# A helical minibinder against a bacterial toxin

The starting design was a 64-residue minibinder whose three helices lay against a bacterial toxin, covering part of its sheet and the neighbouring loops and helices.

Target sequence: MTSGQKGKRARTRPMRELRVSGPADRDIVSIAEYTTREFGERQARKCRDDFQACFRSLLDNPHLGRSAEELAPGLRRIRQQAHVVFYLPSDDAVLIVRVLHASMDFERRF

Starting binder: MKLTKEQRELANEIGELLELIAGPTIDEAELFEILARAVKNATPEQVRKRRKTVERLIREAEEQ

Structure prediction before any mutation:
């Protein structure tokens, strides 16, 4: 049995790194501040944890969101509760471009 | 990075649309560089097509 030759790839998942742009980082901070004011610190921590889980899912499957190719090559978007995350996947990274507050009519507008 | 005028305008317009949807950012230069990198390989025809789409969406967002 030569199982050792197959085992070299069992742990190696894509080595994509998560990158958060300055604009996206500010979006996330603003969301956290708003959420704290409106709903308290515990809800703000949950919201932040939910974003991190979303971003980790994008590292595992960069195509999890929807295509936004009509705007730019490779641009994608994913709905995360009351927000839309715009991101650019590449072979070595997922770049979070902006995190936007979704309006009630966002989908109808675009 | 080498961009055509049309690619530069497209990147600017995408940035404007994103700000209309969710509000401005003070890191406009970084947003531009990200979007410019995304469009730098677009052909002139692809740029024209995307500009028409983005400009329409900007007008629709402004009419709301």
């Amino acid at each position: 049995m030569t199982s050792g030759q197959k085992g070299k790839r069992a742990r190696t998942r894509p080595m994509r790194e998560l990158r958060v742009s300055g604009p996206a980082d500010r979006d996330i901070v603003s969301i956290a501040e708003y959420t704290t004011r409106e709903f308290g610190e515990r809800q703000a921590r949950k919201c932040r944890d939910d974003f991190q889980a979303c971003f980790r899912s994008l590292l595992d499957n960069p195509h999890l969101g929807r295509s936004a190719e009509e705007l730019a090559p490779g641009l994608r978007r994913i709905r995360q509760q009351a927000h839309v995350v715009f991101y650019l996947p590449s072979d070595d990274a997922v770049l979070i471009v902006r995190v936007l507050h979704a309006s009630m009519d966002f989908e109808r507008r675009f | 990075m080498k961009l055509t005028k049309e690619q530069r305008e497209l990147a600017n317009e995408i940035g404007e649309l994103l700000e209309l949807i969710a509000g401005p950012t003070i890191d406009e230069a970084e947003l531009f560089e990200i979007l410019a990198r995304a469009v730098k390989n677009a052909t002139p025809e692809q740029v024209r097509k995307r500009r028409k789409t983005v400009e329409r969406l900007i007008r629709e967002a402004e009419e709301q």

On binder helix 1, L17, L18, I21 and A22 met a hydrophobic patch formed by target F86, L100, F106 and F110. The following loop lay by target P23, R26 and R98. Helix 2 crossed the target strand residues L88, L95 and V97, while helix 3 ran along the target loop from E69 to P73.

Each candidate carried one mutation of the baseline, meaning the best design up to that point. All structures and effects here were computed, and none was confirmed by experiment.

## Helix 1 and the hydrophobic patch

The first candidate changed L to F at position 18, where the leucine had rested against target F86. The way I saw it, this was a large gain for predicted binding. The phenylalanine kept that contact and also reached target R98 and L100. Its broad ring probably covered more of the sheet, including the nonpolar stem of the arginine. F18 entered the baseline.

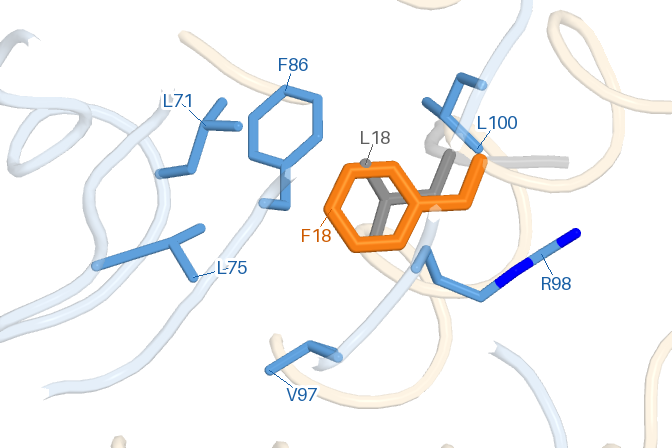
L to F at position 18 near target F86, R98 and L100, with the old side chain gray, the new one orange and target residues blue. Dashes in these pictures mark polar contacts in a single prediction; the discussion ignores those that don't recur across predictions.

## Helix 2 across the strands

Next came E to Y at position 30. The glutamate had made a hydrogen bond to the backbone of target G22 and leaned on target P23. With tyrosine put into the binder, predicted affinity fell sharply, and the baseline stood. No reliable bound arrangement emerged, so the cause was uncertain, but a bulky ring may have been unable to present its hydroxyl where the carboxylate had sat.

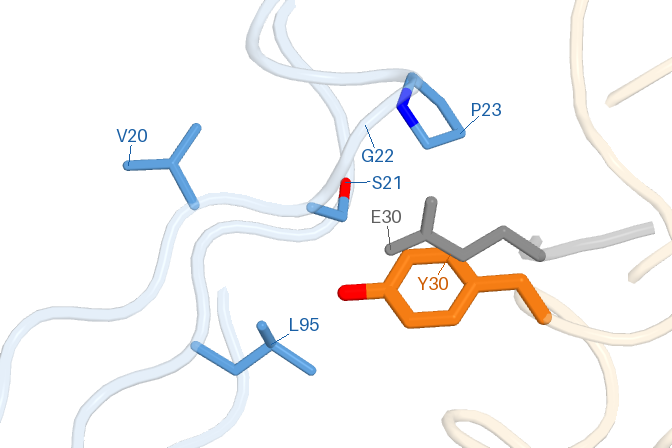
E to Y at position 30, beside target S21, G22 and P23.

One turn along, I to A at position 34 shortened a side chain that had lain on target L95 and V97. In that event, affinity was expected to decrease greatly, so isoleucine stayed. The candidate could not be placed on the target with confidence. Alanine's lone methyl group probably left these hydrophobic residues poorly covered.

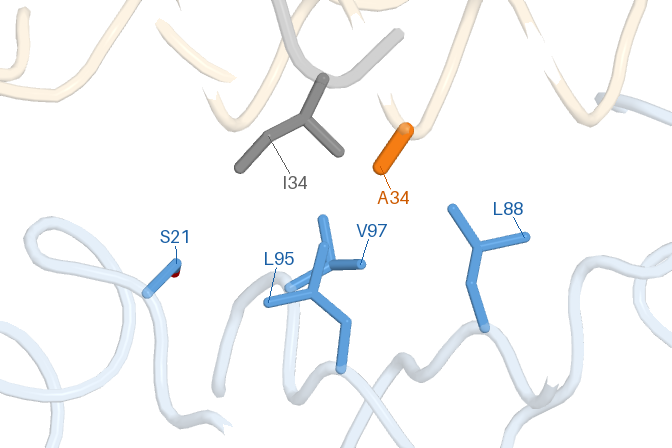
I to A at position 34, with target L88, L95 and V97.

## Around target L71

On helix 3, V to N at position 54 replaced a valine that had touched target L71. Built from the baseline, this candidate was predicted to be much the weaker binder and was set aside. Its placement was too uncertain to show new contacts. A plausible reason is that asparagine's amide would give up water without finding a hydrogen-bond partner in a leucine side chain.

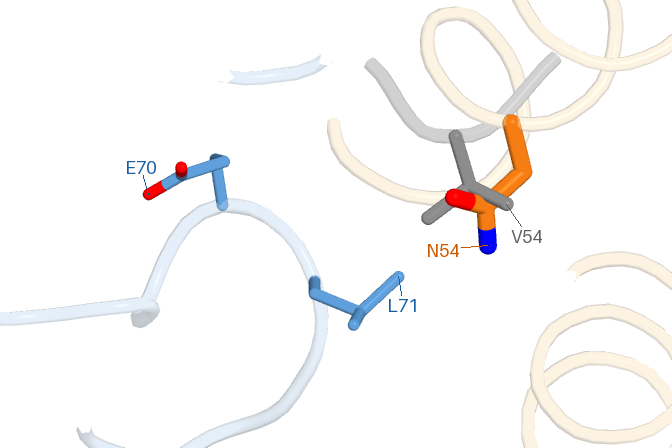
V to N at position 54, next to target E70 and L71.

Back on helix 1, F to R at position 18 exchanged the ring that had covered target F86, R98 and L100. Here is what that did in the prediction: it lowered affinity severely. No trustworthy complex was obtained, though a positive charge would presumably sit badly among hydrophobic residues and beside target R98. The baseline kept F18.

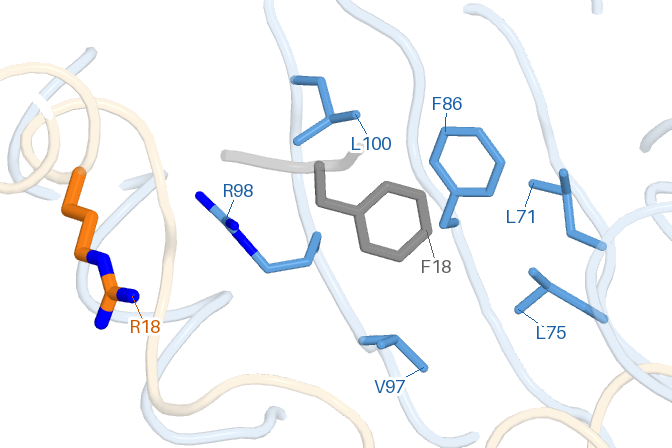
F to R at position 18, overlaid on the baseline pose among target F86, R98 and L100.

The next mutation was R to V at position 50, on helix 3. The arginine had formed a salt bridge with target E69, hydrogen-bonded to its backbone, and stretched along target E70, L71, A72 and P73. Modelled binding with valine worsened greatly, and the mutation was dropped. Valine touched only target L71, while binder E30 picked up target S21 and binder L31 picked up target P23. Those additions apparently could not replace the charge, hydrogen bonding and reach of arginine.

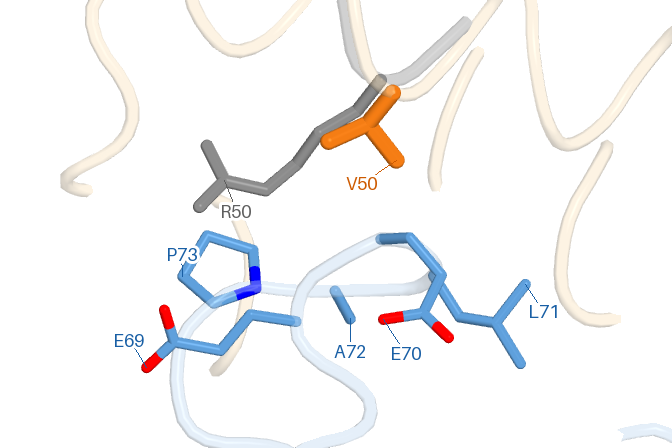
R to V at position 50, along the target loop from E69 to P73.

## Around target P23 and V97

On helix 2, L to V at position 31 altered a residue that had rested on target R98. As I read the prediction, this was a heavy loss for binding, and leucine remained. Valine touched target P23 instead. Being shorter, it probably could not reach the arginine, and its branching close to the backbone is also less suited to a helix.

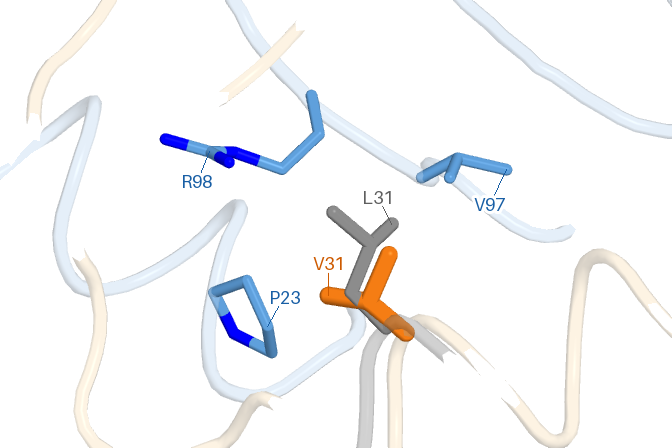
L to V at position 31, with target P23, V97 and R98.

Another candidate changed I to L at position 34, rearranging the atoms that had met target L95 and V97. When leucine went into the binder, computed affinity fell steeply, leaving the baseline unchanged. Leucine held target L95 but lost V97, while binder A42 gained a contact with target P73. Together with the alanine result, this suggested that the site needed isoleucine's shape as well as its bulk.

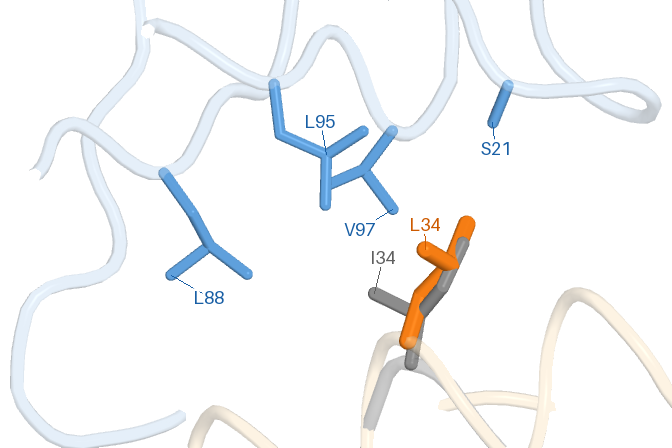
I to L at position 34, near target L88, L95 and V97.

In the binder loop, T to W at position 25 replaced a threonine that only grazed target R26 in the current baseline. Given this mutation, affinity was expected to decrease markedly, and it was not kept. The bound position was unresolved, so contacts could not explain the result. Perhaps the large indole crowded the interface or disturbed the loop.

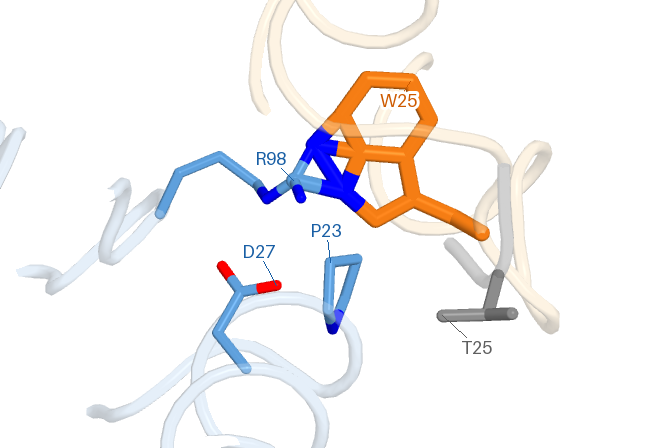
T to W at position 25, with target P23, D27 and R98.

## The faces of helix 3

R to H at position 50 revisited the arginine that had paired with target E69 and lain along its loop. Against the baseline it came from, this candidate was modelled as a far weaker binder, so arginine stayed. Histidine kept the backbone hydrogen bond and touched target E69 and P73, but lost the salt bridge and the contacts with target E70 through A72. Elsewhere, binder D27 and E30 gained contacts with target R26 and S21, respectively. Valine and histidine both lacked arginine's length and dependable positive charge, a likely shared cause of their losses.

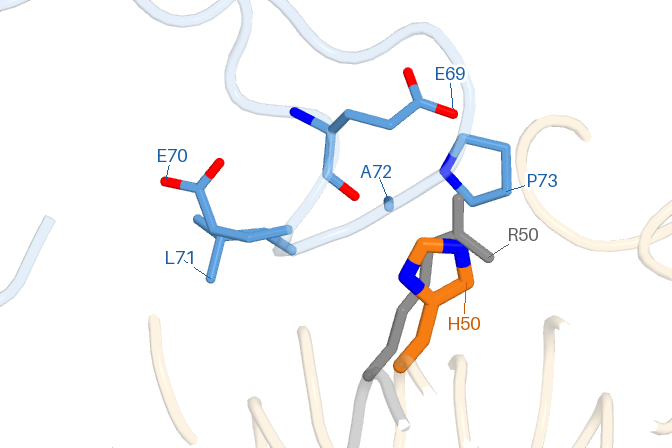
R to H at position 50, beside target E69, L71 and P73.

Farther along, L to W at position 57 enlarged a residue that had sat against target R109 and F110. What this did to the binder was lower its predicted affinity greatly, and it was discarded. Tryptophan kept target F110, left R109, and reached E70, L71 and F106. The wider contacts did not explain the loss, although the ring may have fitted only with strain. Touching more of a target need not mean fitting it better.

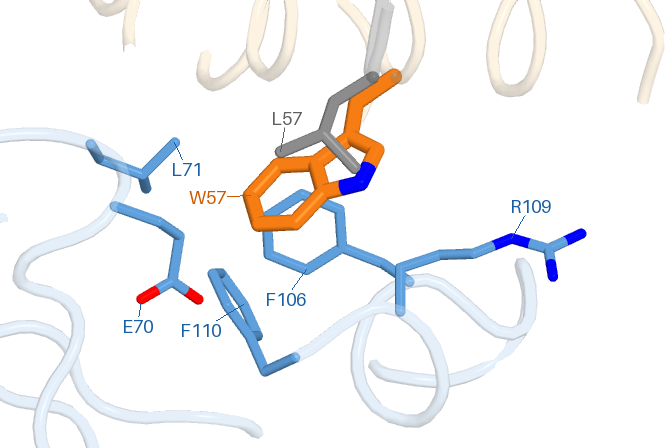
L to W at position 57, among target E70, L71, F106, R109 and F110.

E to R at position 55 reversed the charge of a residue that had no consistent contact with the target. Predicted binding with arginine improved, and R55 joined F18 in the baseline. The new side chain made no lasting contact either, while binder E30 gained target S21 and binder T53 lost target E70. These shifts gave no clear explanation. A more positive helix may have suited the acidic target residues E69 and E70 at a distance.

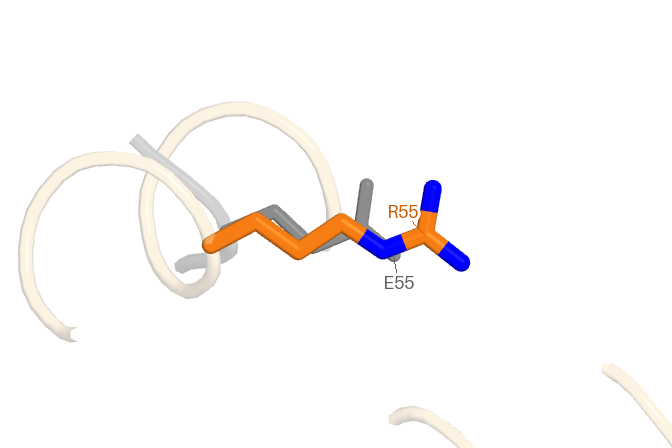
E to R at position 55, with no target residue close enough to be drawn.

## The target sheet

On helix 2, A to E at position 38 replaced a small side chain that had nestled against target L88. To my eye, the computed result was a major loss for binding, and alanine was retained. Glutamate touched target P73 as well as L88, but a baseline hydrogen bond from binder R56 to the backbone of target R109 disappeared. A larger, charged group in this nonpolar spot was probably costly to bury and may have shifted the binder.

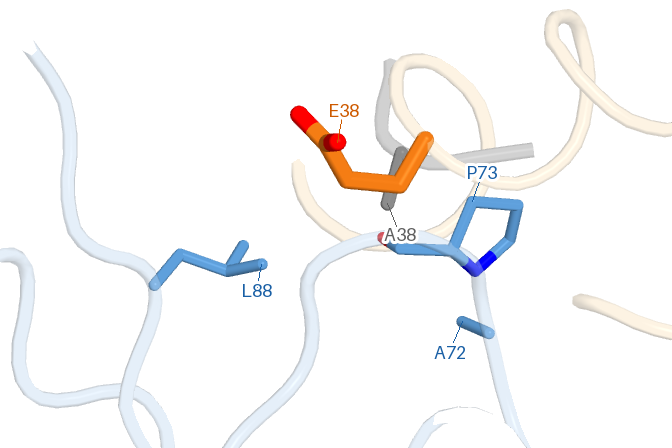
A to E at position 38, near target A72, P73 and L88.

F to L at position 18 restored the starting residue where the ring had met target F86, R98 and L100. Once leucine was back in the binder, predicted affinity fell a long way, so F18 stayed. Leucine touched target F86 and R98 but missed L100. Binder T53 regained target E70, while binder E30 lost target S21 and binder R56 lost its hydrogen bond to target R109. This supported the idea that the ring's coverage mattered, with or without R55.

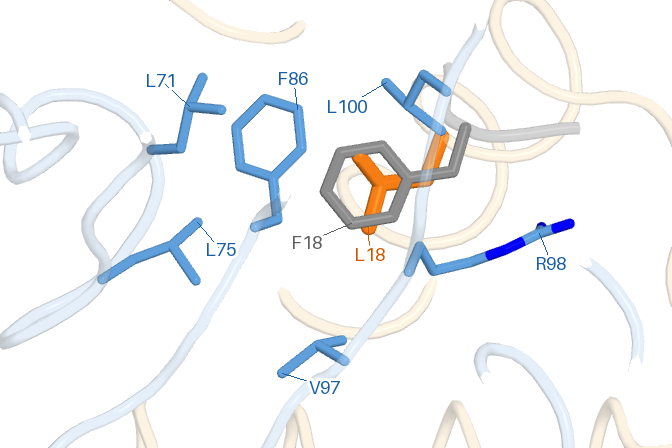
F to L at position 18, with target F86, R98 and L100.

L to M at position 31 put a longer, unbranched side chain where leucine had touched target R98. In this case affinity was expected to decrease, and the baseline stood. Methionine kept target R98 and added P23 and V97, so lost contacts were not the explanation. Holding its flexible chain still may have cost more than the extra packing returned. The setback was milder than valine's had been against the earlier baseline.

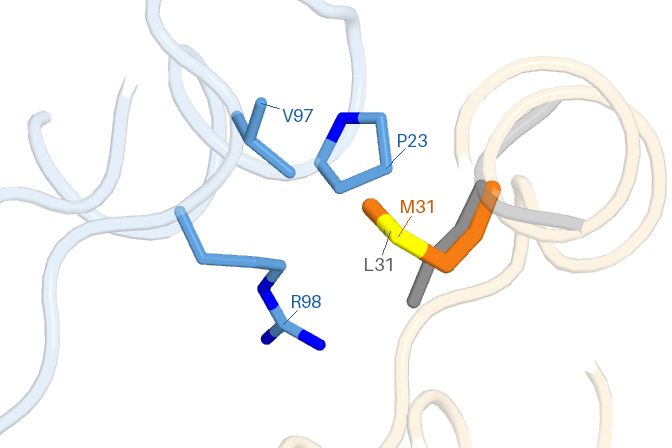
L to M at position 31, beside target P23, V97 and R98.

## Helix 1 and the adjoining loop

L to F at position 17 changed a leucine that only brushed target L71 in the baseline. The resulting candidate was predicted to be neither appreciably stronger nor weaker, and it was not carried forward. The ring met target M104 and F106, but binder I21 lost target F106 and binder L57 lost target R109. New packing seemed to have been traded for old.

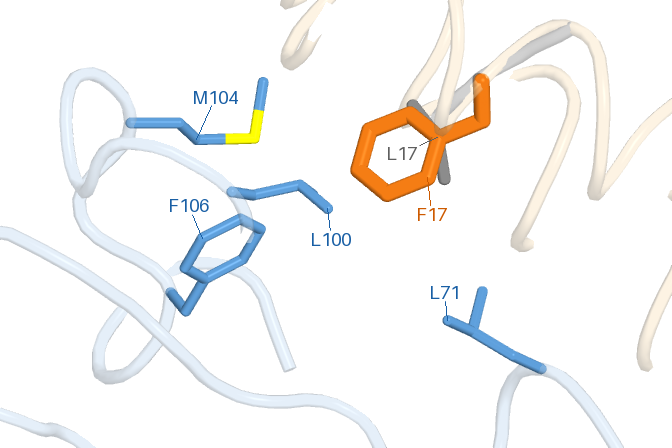
L to F at position 17, among target L71, L100, M104 and F106.

In the binder loop, I to P at position 26 replaced an isoleucine that had leaned on the target's R26. Here is what the mutation did: it raised predicted affinity, and P26 entered the baseline. Proline leaned on the same arginine, so the contacts alone did not account for the gain. Its ring restricts the backbone and may have held the loop nearer its bound shape.

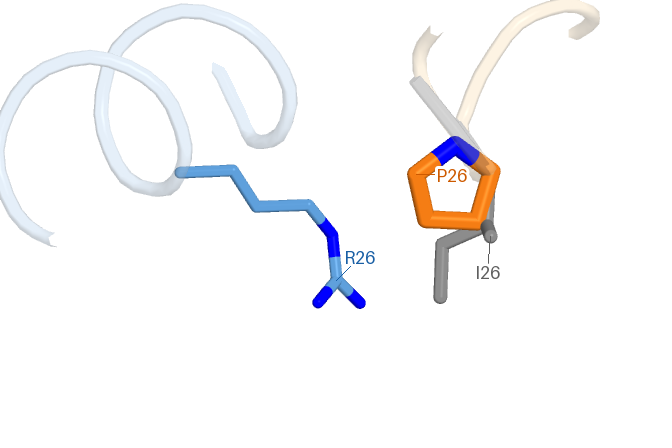
I to P at binder position 26, next to target R26.

## The whole interface

The best design combined L to F at position 18, I to P at position 26 and E to R at position 55. It was predicted to bind far better than the starting design, and its interface was modelled with confidence.

Final binder: MKLTKEQRELANEIGELFELIAGPTPDEAELFEILARAVKNATPEQVRKRRKTVRRLIREAEEQ

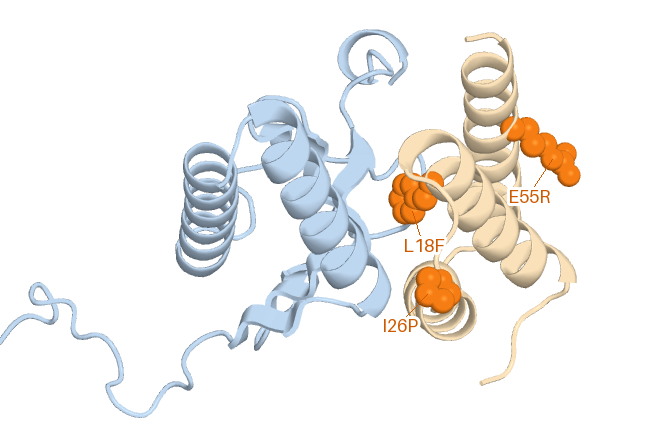
The final complex, with the target pale blue, the binder pale orange and the side chains that differ from the start shown as orange spheres.

The predictions favored closely fitted hydrophobic side chains over the target sheet: an aromatic ring at binder position 18 against target F86, R98 and L100, leucine at 31 against target R98, isoleucine at 34 across target L95 and V97, and a small alanine at 38 against target L88. On helix 3, they preferred nonpolar valine at 54 against target L71 and medium-sized leucine at 57 against target M104, R109 and F110.

Around that core, they favored polar groups with the reach to meet their partners, notably arginine at binder position 50 for target E69 and glutamate at 30 for the backbone of target G22. The final model also paired binder D27 with target R26, the backbone of binder G23 with target R98, and binder R56 and E60 with target R109, though no mutation tested these. Proline at binder position 26 and arginine at 55 helped predicted binding, perhaps indirectly.

The changes to avoid, by these predictions, were charged or polar groups at binder positions 18, 38 and 54, large aromatic rings at 25, 30 and 57, and shorter side chains at 50. Even conservative swaps at 31 and 34 were disfavored, suggesting that this target rewarded precise shape more than added contact.